The acyl carrier protein from Nocardia presents a mixed surface: a short stretch of helix with exposed hydrocarbon side chains, bordered by carboxylates, a serine and an arginine. A binder has to cover the greasy part without stripping water from polar groups that it cannot pair. All structures and outcomes here come from a structure prediction model, and real binding may differ.

The target sequence: MDTVEKIRVIVAEQSGRPLGDIGPYSDLMTDLGLDSLQIVEIFVQVEDACGVRIPEKDTAGWRTVGDIVNYVVAKVN

The starting nanobody (VHH): QVQLVETGGGLVQPGGSLRLSCTASGFTFSSSWMTWYRQAPGKQRELVAVIETDPNIANYTDSVRGRFTISRDNTKNMVYLQMNSLKPEDTAVYYCNVVLSDSWGQGTQVTVSS

A model of the two together, with the target as the first chain:
């Protein structure tokens, strides 16, 4: 499973939304209804699944699934 | 470097209460979401609660919602966990952290037993 699909699956599972609803412009809170606990859980699971570190300071201003994807893809080469 | 010191654990009977405290340093505390985790023997560490930079915004895992309250004091760089109606299932080492930190304190043991 490629990196983008790993992230989309994690977000779908945490949000309870169908995988097809998870796109790059999906806002984590307003579109997907995630709260802060669920968002922290997503970040932790993404770190584990993708083998990356996401320092808290790098998440400033993140709102969408695409923000996560773009960051992680850049880190995994 | 991130440093976390947890205190306030102890032995308590079912139905009892405890208040955990966490002193945090090495990061800009007032600009960071803070978390509590717990780890029971033989289990993975689990996220229990998150408090945002706005101290009025907090979220909890289902098993503790309504019983635990996370709070913060930005003037003292402290996070608290008020635990009421404690159950044996709450027995664990409790850890605070800033979100996404891989630096952990020693934790504080909470044991709920008759």

Residues are numbered sequentially along each chain, not by an antibody scheme. At the start, binder W33 (CDR1), L47 (framework) and V50 (CDR2) gather around target V40 and its neighbours. Binder E52 and N59 in CDR2 meet target S36, while CDR3 reaches target F43, R53 and E56. Each step makes replacements in the template, the best design so far, and is compared with it.

Step 1 is S31N/S32T, in two CDR1 serines that only graze target E56. The variant scores below the template. The model cannot place it with confidence, so no new contacts can be read. Both replacements add bulk, but such faint original contacts do not explain the loss.

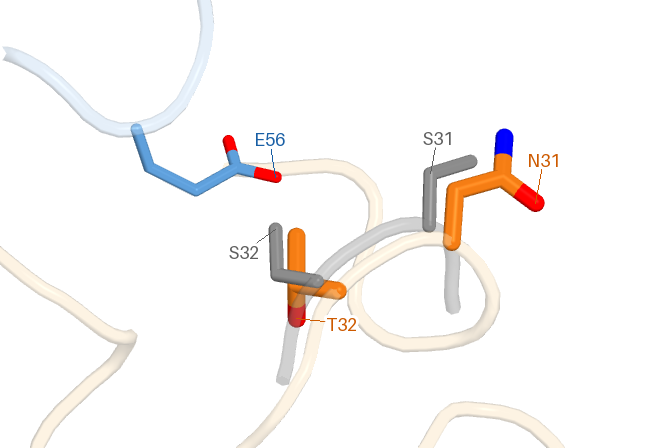
S31N/S32T near target E56, with old side chains in gray, new ones in orange and target residues in blue. Dashes in these pictures mark polar contacts in a single prediction; the text counts only contacts that most of the models share.

Step 2, S32F/V99F, puts aromatic rings in place of binder S32, at the fringe of target E56, and binder V99 in CDR3, which rests against target V40 and E56. The pair is predicted to destabilize the complex greatly. No reliable pose emerges, and either ring could be responsible.

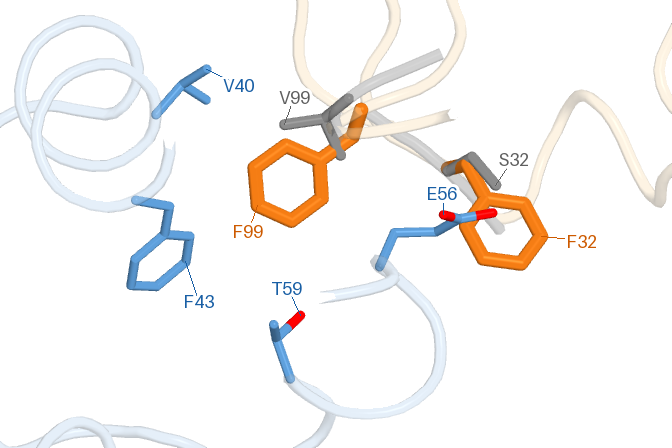
S32F/V99F with target V40, F43, E56 and T59.

Step 3 makes V99F alone, exchanging the same valine beside target V40 and E56. It scores far below the template. The pose is again uncertain, so this ring is enough to do the damage without S32F. A rigid phenyl group is probably too broad for the space.

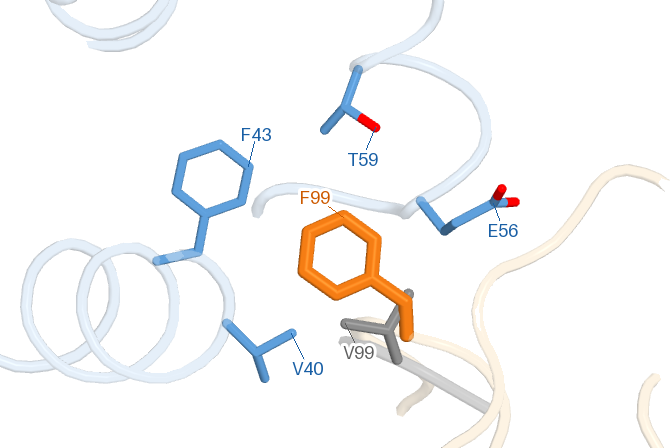
V99F with target V40, F43, E56 and T59.

In step 4, N59L replaces the CDR2 asparagine that lies against target D35 and hydrogen-bonds to target S36. A large destabilization is predicted, with no dependable pose. Leucine is similar in size but cannot hydrogen-bond through its side chain, and it would likely cover two polar groups without offering either a partner.

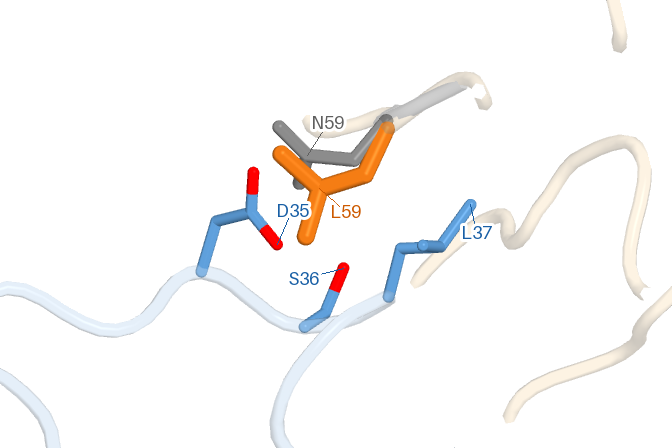
N59L, overlaid on the template's pose, with target D35, S36 and L37.

Step 5 combines V99M/D102P in CDR3. Binder V99 touches target V40 and E56, and binder D102 forms a salt bridge with target R53. The combination is predicted to stabilize the complex and becomes the template. M99 keeps the valine's contacts and adds target F43, while P102 has no persistent contact. Elsewhere, binder W33 gains target I39, binder T35 gains target V40, and binder V98 gains target E56. Binder L100 loses its contact with target E56 and its backbone hydrogen bond to target R53. Flexible methionine may fit where a ring cannot, and proline may stiffen the loop, but their contributions cannot be separated.

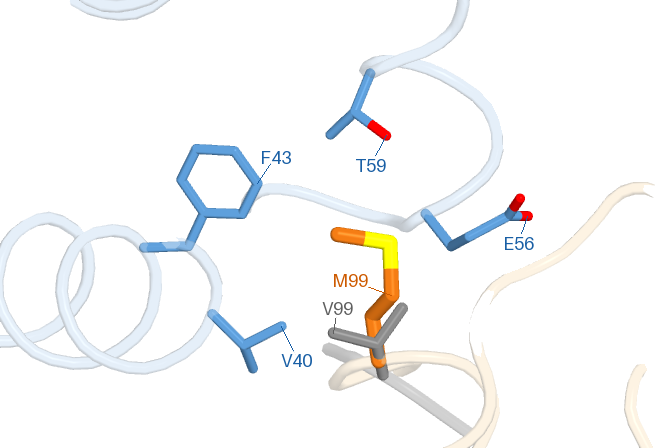
V99M with target V40, F43, E56 and T59.

Step 6 is M99F, at the methionine now lying among target V40, F43 and E56. The variant falls far below the template in score and cannot be docked convincingly. Phenylalanine has now fared badly here in two backgrounds, which suggests that shape matters more than hydrophobicity alone.

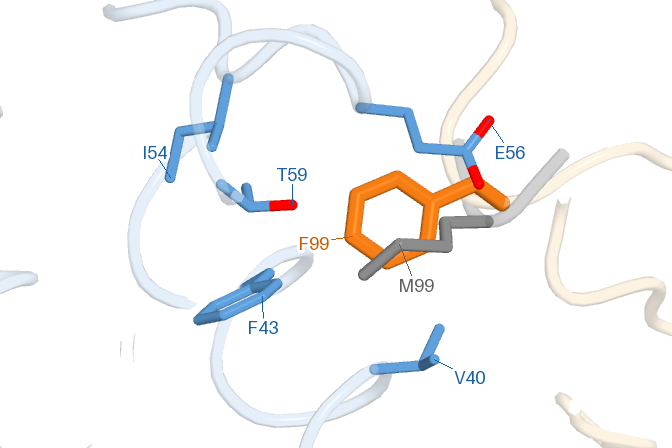
M99F with target V40, F43, I54, E56 and T59.

Step 7, V50I/L100F, enlarges two hydrophobic residues. Binder V50 sits against target S36, L37 and V40, and binder L100 against target F43, V44 and E47. The complex is predicted to be much less stable, and its geometry is unresolved. Crowding at either position is plausible.

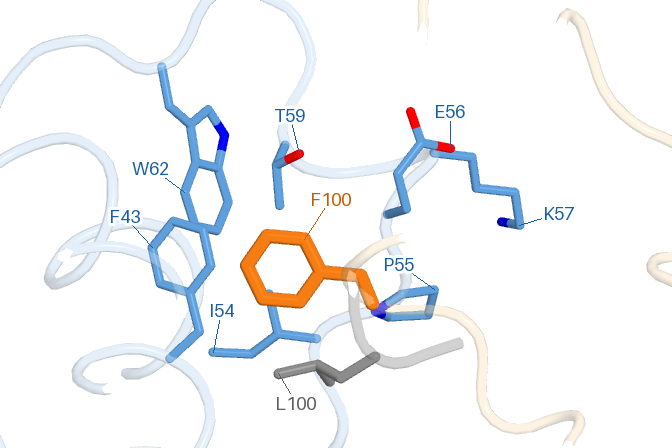
L100F, overlaid on the template's pose, with target F43, I54, E56, W62 and neighbouring residues.

Step 8 makes L100N, putting an amide in place of the leucine beside target F43, V44 and E47. This scores above the template and is carried forward. N100 gives up target F43 but still touches target V44, hydrogen-bonds to target E47 and restores the backbone hydrogen bond to target R53. The position lies where the greasy patch meets a carboxylate, so a hydrogen-bond donor probably suits it better than pure hydrocarbon.

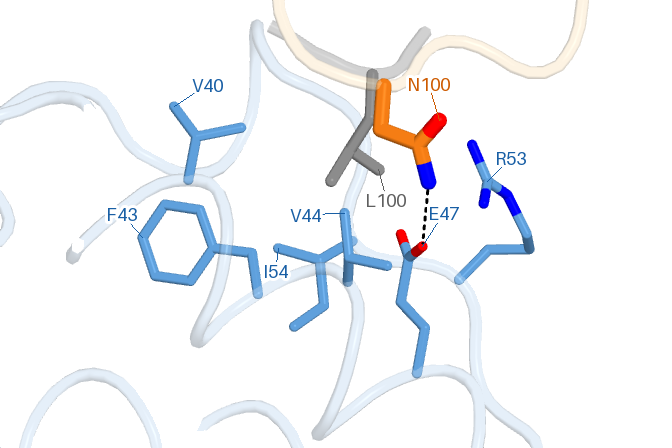
L100N with target V40, F43, V44, E47, R53 and I54.

Step 9 tests S31D/T35L in CDR1, where binder S31 brushes target E56 and binder T35 touches target V40. The replacements are predicted to destabilize the complex strongly, leaving no trustworthy pose. Aspartate may be repelled by the acidic target, or leucine may overfill the space beside target V40.

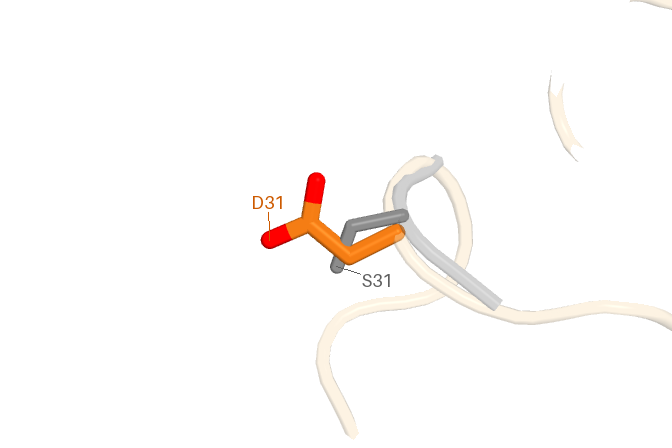
S31D, overlaid on the template's pose, with no target residue close enough to be drawn.

Step 10, N100G, removes the binder side chain that touches target V44 and hydrogen-bonds to target E47. The result scores far below the template, and the model finds no clear placement. Glycine could in principle keep the backbone bond to target R53, but it loses the side-chain contacts and probably loosens CDR3.

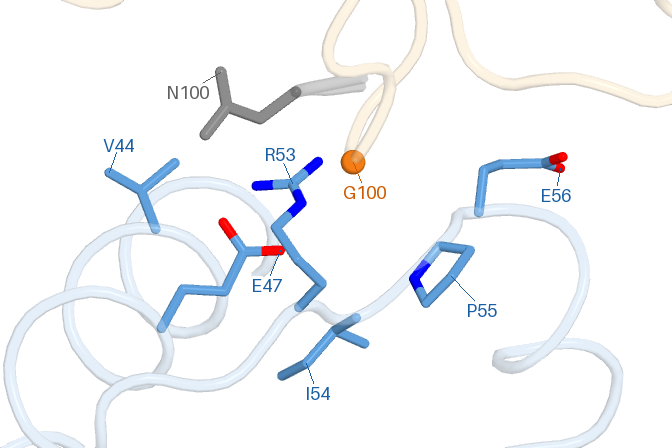
N100G, overlaid on the template's pose, with target V44, E47, R53, I54, P55 and E56.

In step 11, E52R reverses the charge of the CDR2 glutamate, which in this template touches and hydrogen-bonds to target S36. The prediction is a large loss of stability, with no settled pose. Although the target is acidic overall, the local partner is a serine, and a long hydrogen-bond donor probably cannot stand in for a well-placed acceptor.

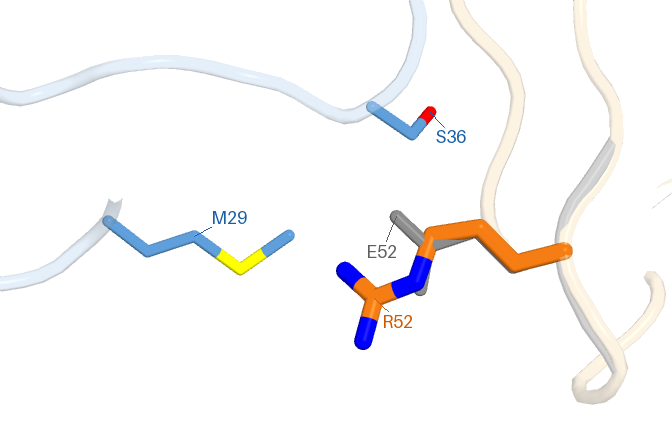
E52R, overlaid on the template's pose, with target M29 and S36.

Step 12 is V50Y, at the CDR2 valine nestled against target S36, L37 and V40. Its score is far below the template's, and its binding mode is undefined. Valine already reaches three residues of the helix, so tyrosine likely has no room.

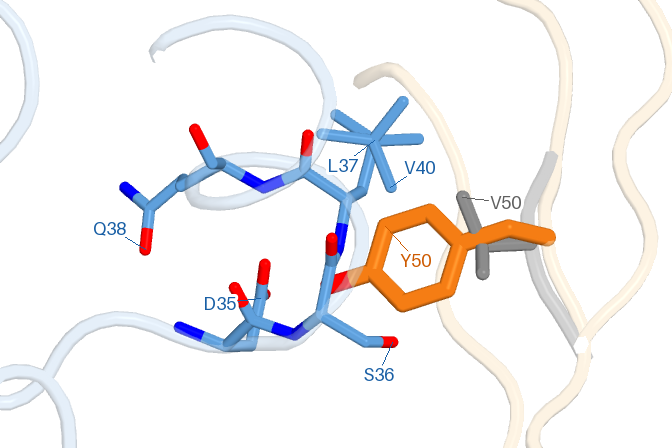
V50Y, overlaid on the template's pose, with target D35, S36, L37, Q38 and V40.

Step 13 makes N100H. The binder's asparagine touches target V44, hydrogen-bonds to target E47 and bonds through its backbone to target R53. Histidine is predicted to stabilize the complex, and this variant becomes the template. H100 keeps the contact with target V44 and the bond to target E47, regains target F43, and hydrogen-bonds to the backbone of target I54; the bond to target R53 is no longer seen. Imidazole appears to combine the packing of leucine with the polarity of asparagine.

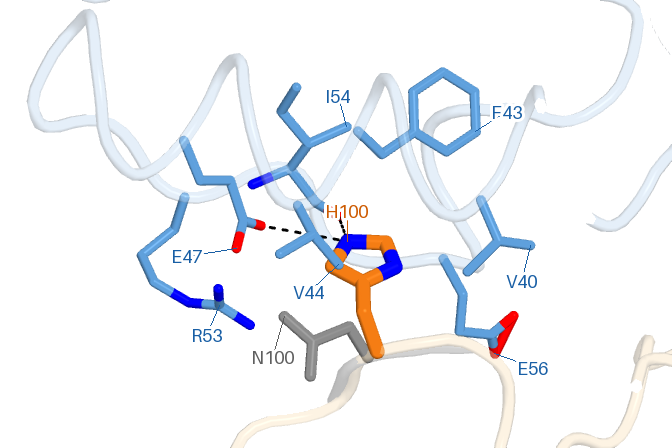
N100H with target V40, F43, V44, E47, R53, I54 and E56.

Step 14, E52D/S101I, shortens the binder glutamate bonded to target S36 and enlarges a CDR3 serine that only skims target R53. Together they score far below the template and yield no credible pose. Aspartate may fall short of target S36, or isoleucine may disturb the loop; neither is tested alone.

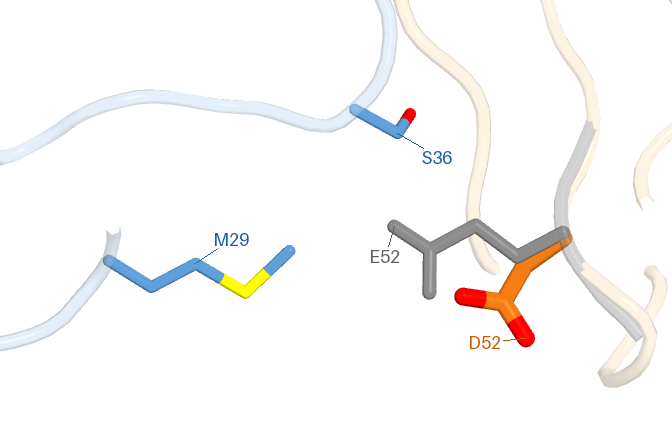
E52D, overlaid on the template's pose, with target M29 and S36.

Step 15 is V98S, at a CDR3 valine that leans on target E56. The replacement is predicted to destabilize the complex substantially. Binder S98 and S32 both gain hydrogen bonds to target E56, but binder H100 loses its contact with target V44. Bonds to an exposed carboxylate may be worth little in competition with water, whereas valine may help hold CDR3 in shape.

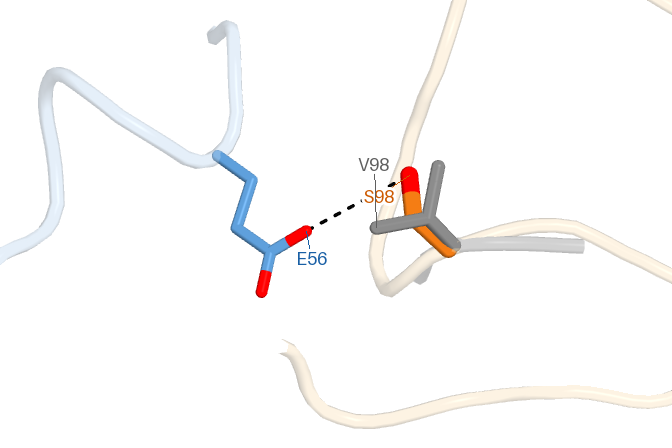
V98S with target E56.

Step 16 applies V50Y to the template that now carries H100, with binder V50 still against target S36, L37 and V40. It scores far below that template, again without a reliable pose. The change in CDR3 apparently makes no extra room at this separate part of the interface.

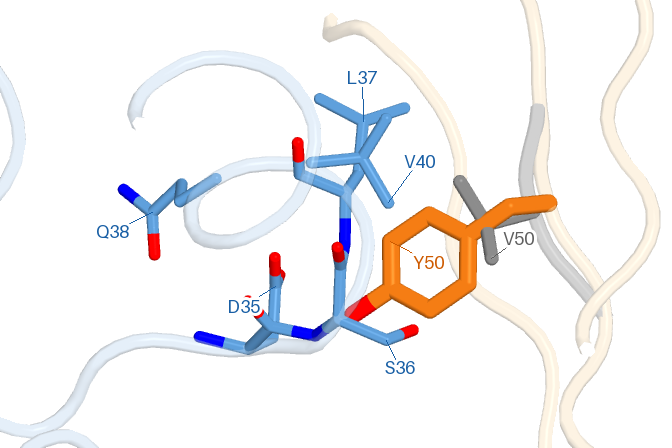
V50Y, overlaid on the template's pose, with target D35, S36, L37, Q38 and V40.

Step 17, N59R, offers a positive charge where the binder's asparagine touches target D35 and hydrogen-bonds to target S36. A much less stable complex is predicted, and the placement is too uncertain to show any salt bridge. Taken with N59L, this suggests that the position needs a side chain that is both short and polar.

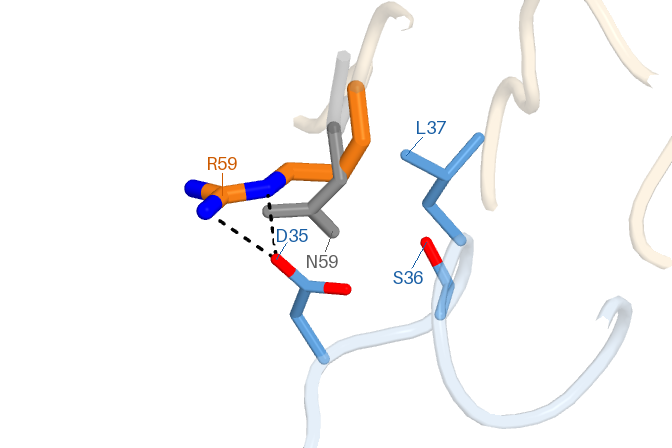
N59R with target D35, S36 and L37.

Step 18 pairs V98L/H100K. Binder V98 touches target E56, while binder H100 lies against target F43 and V44 and hydrogen-bonds to target E47 and the backbone of target I54. The variant scores far below the template. L98 still touches target E56. K100 keeps target V44 and gains a salt bridge with target E47 and a backbone-to-backbone bond with target E56, but loses target F43 and I54. The new bonds may not repay the loss of the ring, though the leucine could also be responsible.

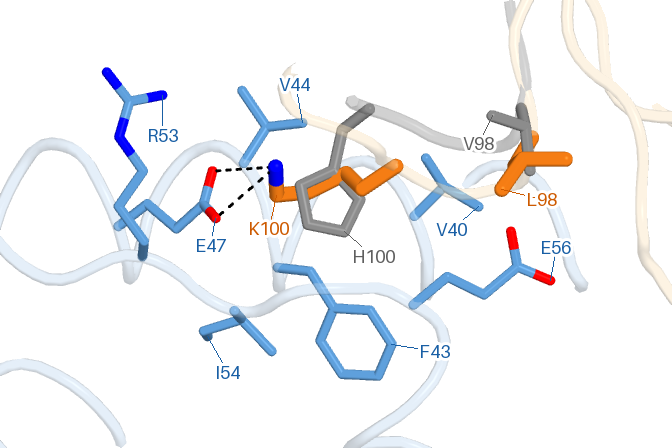
V98L/H100K with target V40, F43, V44, E47, R53, I54 and E56.

The best design is the template from step 13, which carries V99M/L100H/D102P relative to the start. It scores far above the starting nanobody, and its interface is predicted with confidence.

Its sequence: QVQLVETGGGLVQPGGSLRLSCTASGFTFSSSWMTWYRQAPGKQRELVAVIETDPNIANYTDSVRGRFTISRDNTKNMVYLQMNSLKPEDTAVYYCNVMHSPSWGQGTQVTVSS

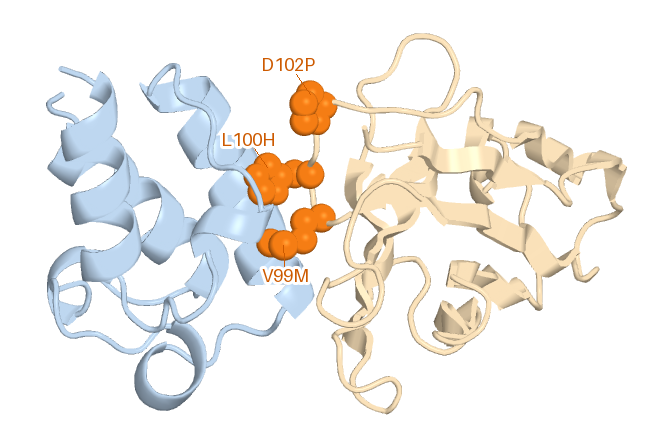
The final complex, with the target in pale blue, the binder in pale orange and side chains that differ from the start as orange spheres.

The predictions favor a close hydrophobic fit around target V40, with matched polar groups at the edges. In the final model, binder W33 covers target M29, S36, I39 and V40, and binder L47 covers target L37, V40 and E41, although neither is varied here. Binder position 50 favors a small valine, and binder E52 and N59 supply the hydrogen bonds to target S36.

In CDR3, the favored arrangement has valine at 98 against target E56 and a flexible methionine at 99 reaching target V40 and F43. Position 100 does best with histidine, which can lie on target F43 and V44 while bonding to target E47 and the backbone of target I54. Proline at 102, introduced together with the methionine, rests on target R53 in the final model, so the original salt bridge appears dispensable.

The predictions disfavor large aromatic rings at binder positions 50 and 99, arginine at 52 or 59, leucine at 59, serine at 98 and glycine at 100. An added hydrogen bond or salt bridge is no assurance of a better predicted complex, particularly when contact with target F43 or V44 is lost along the way.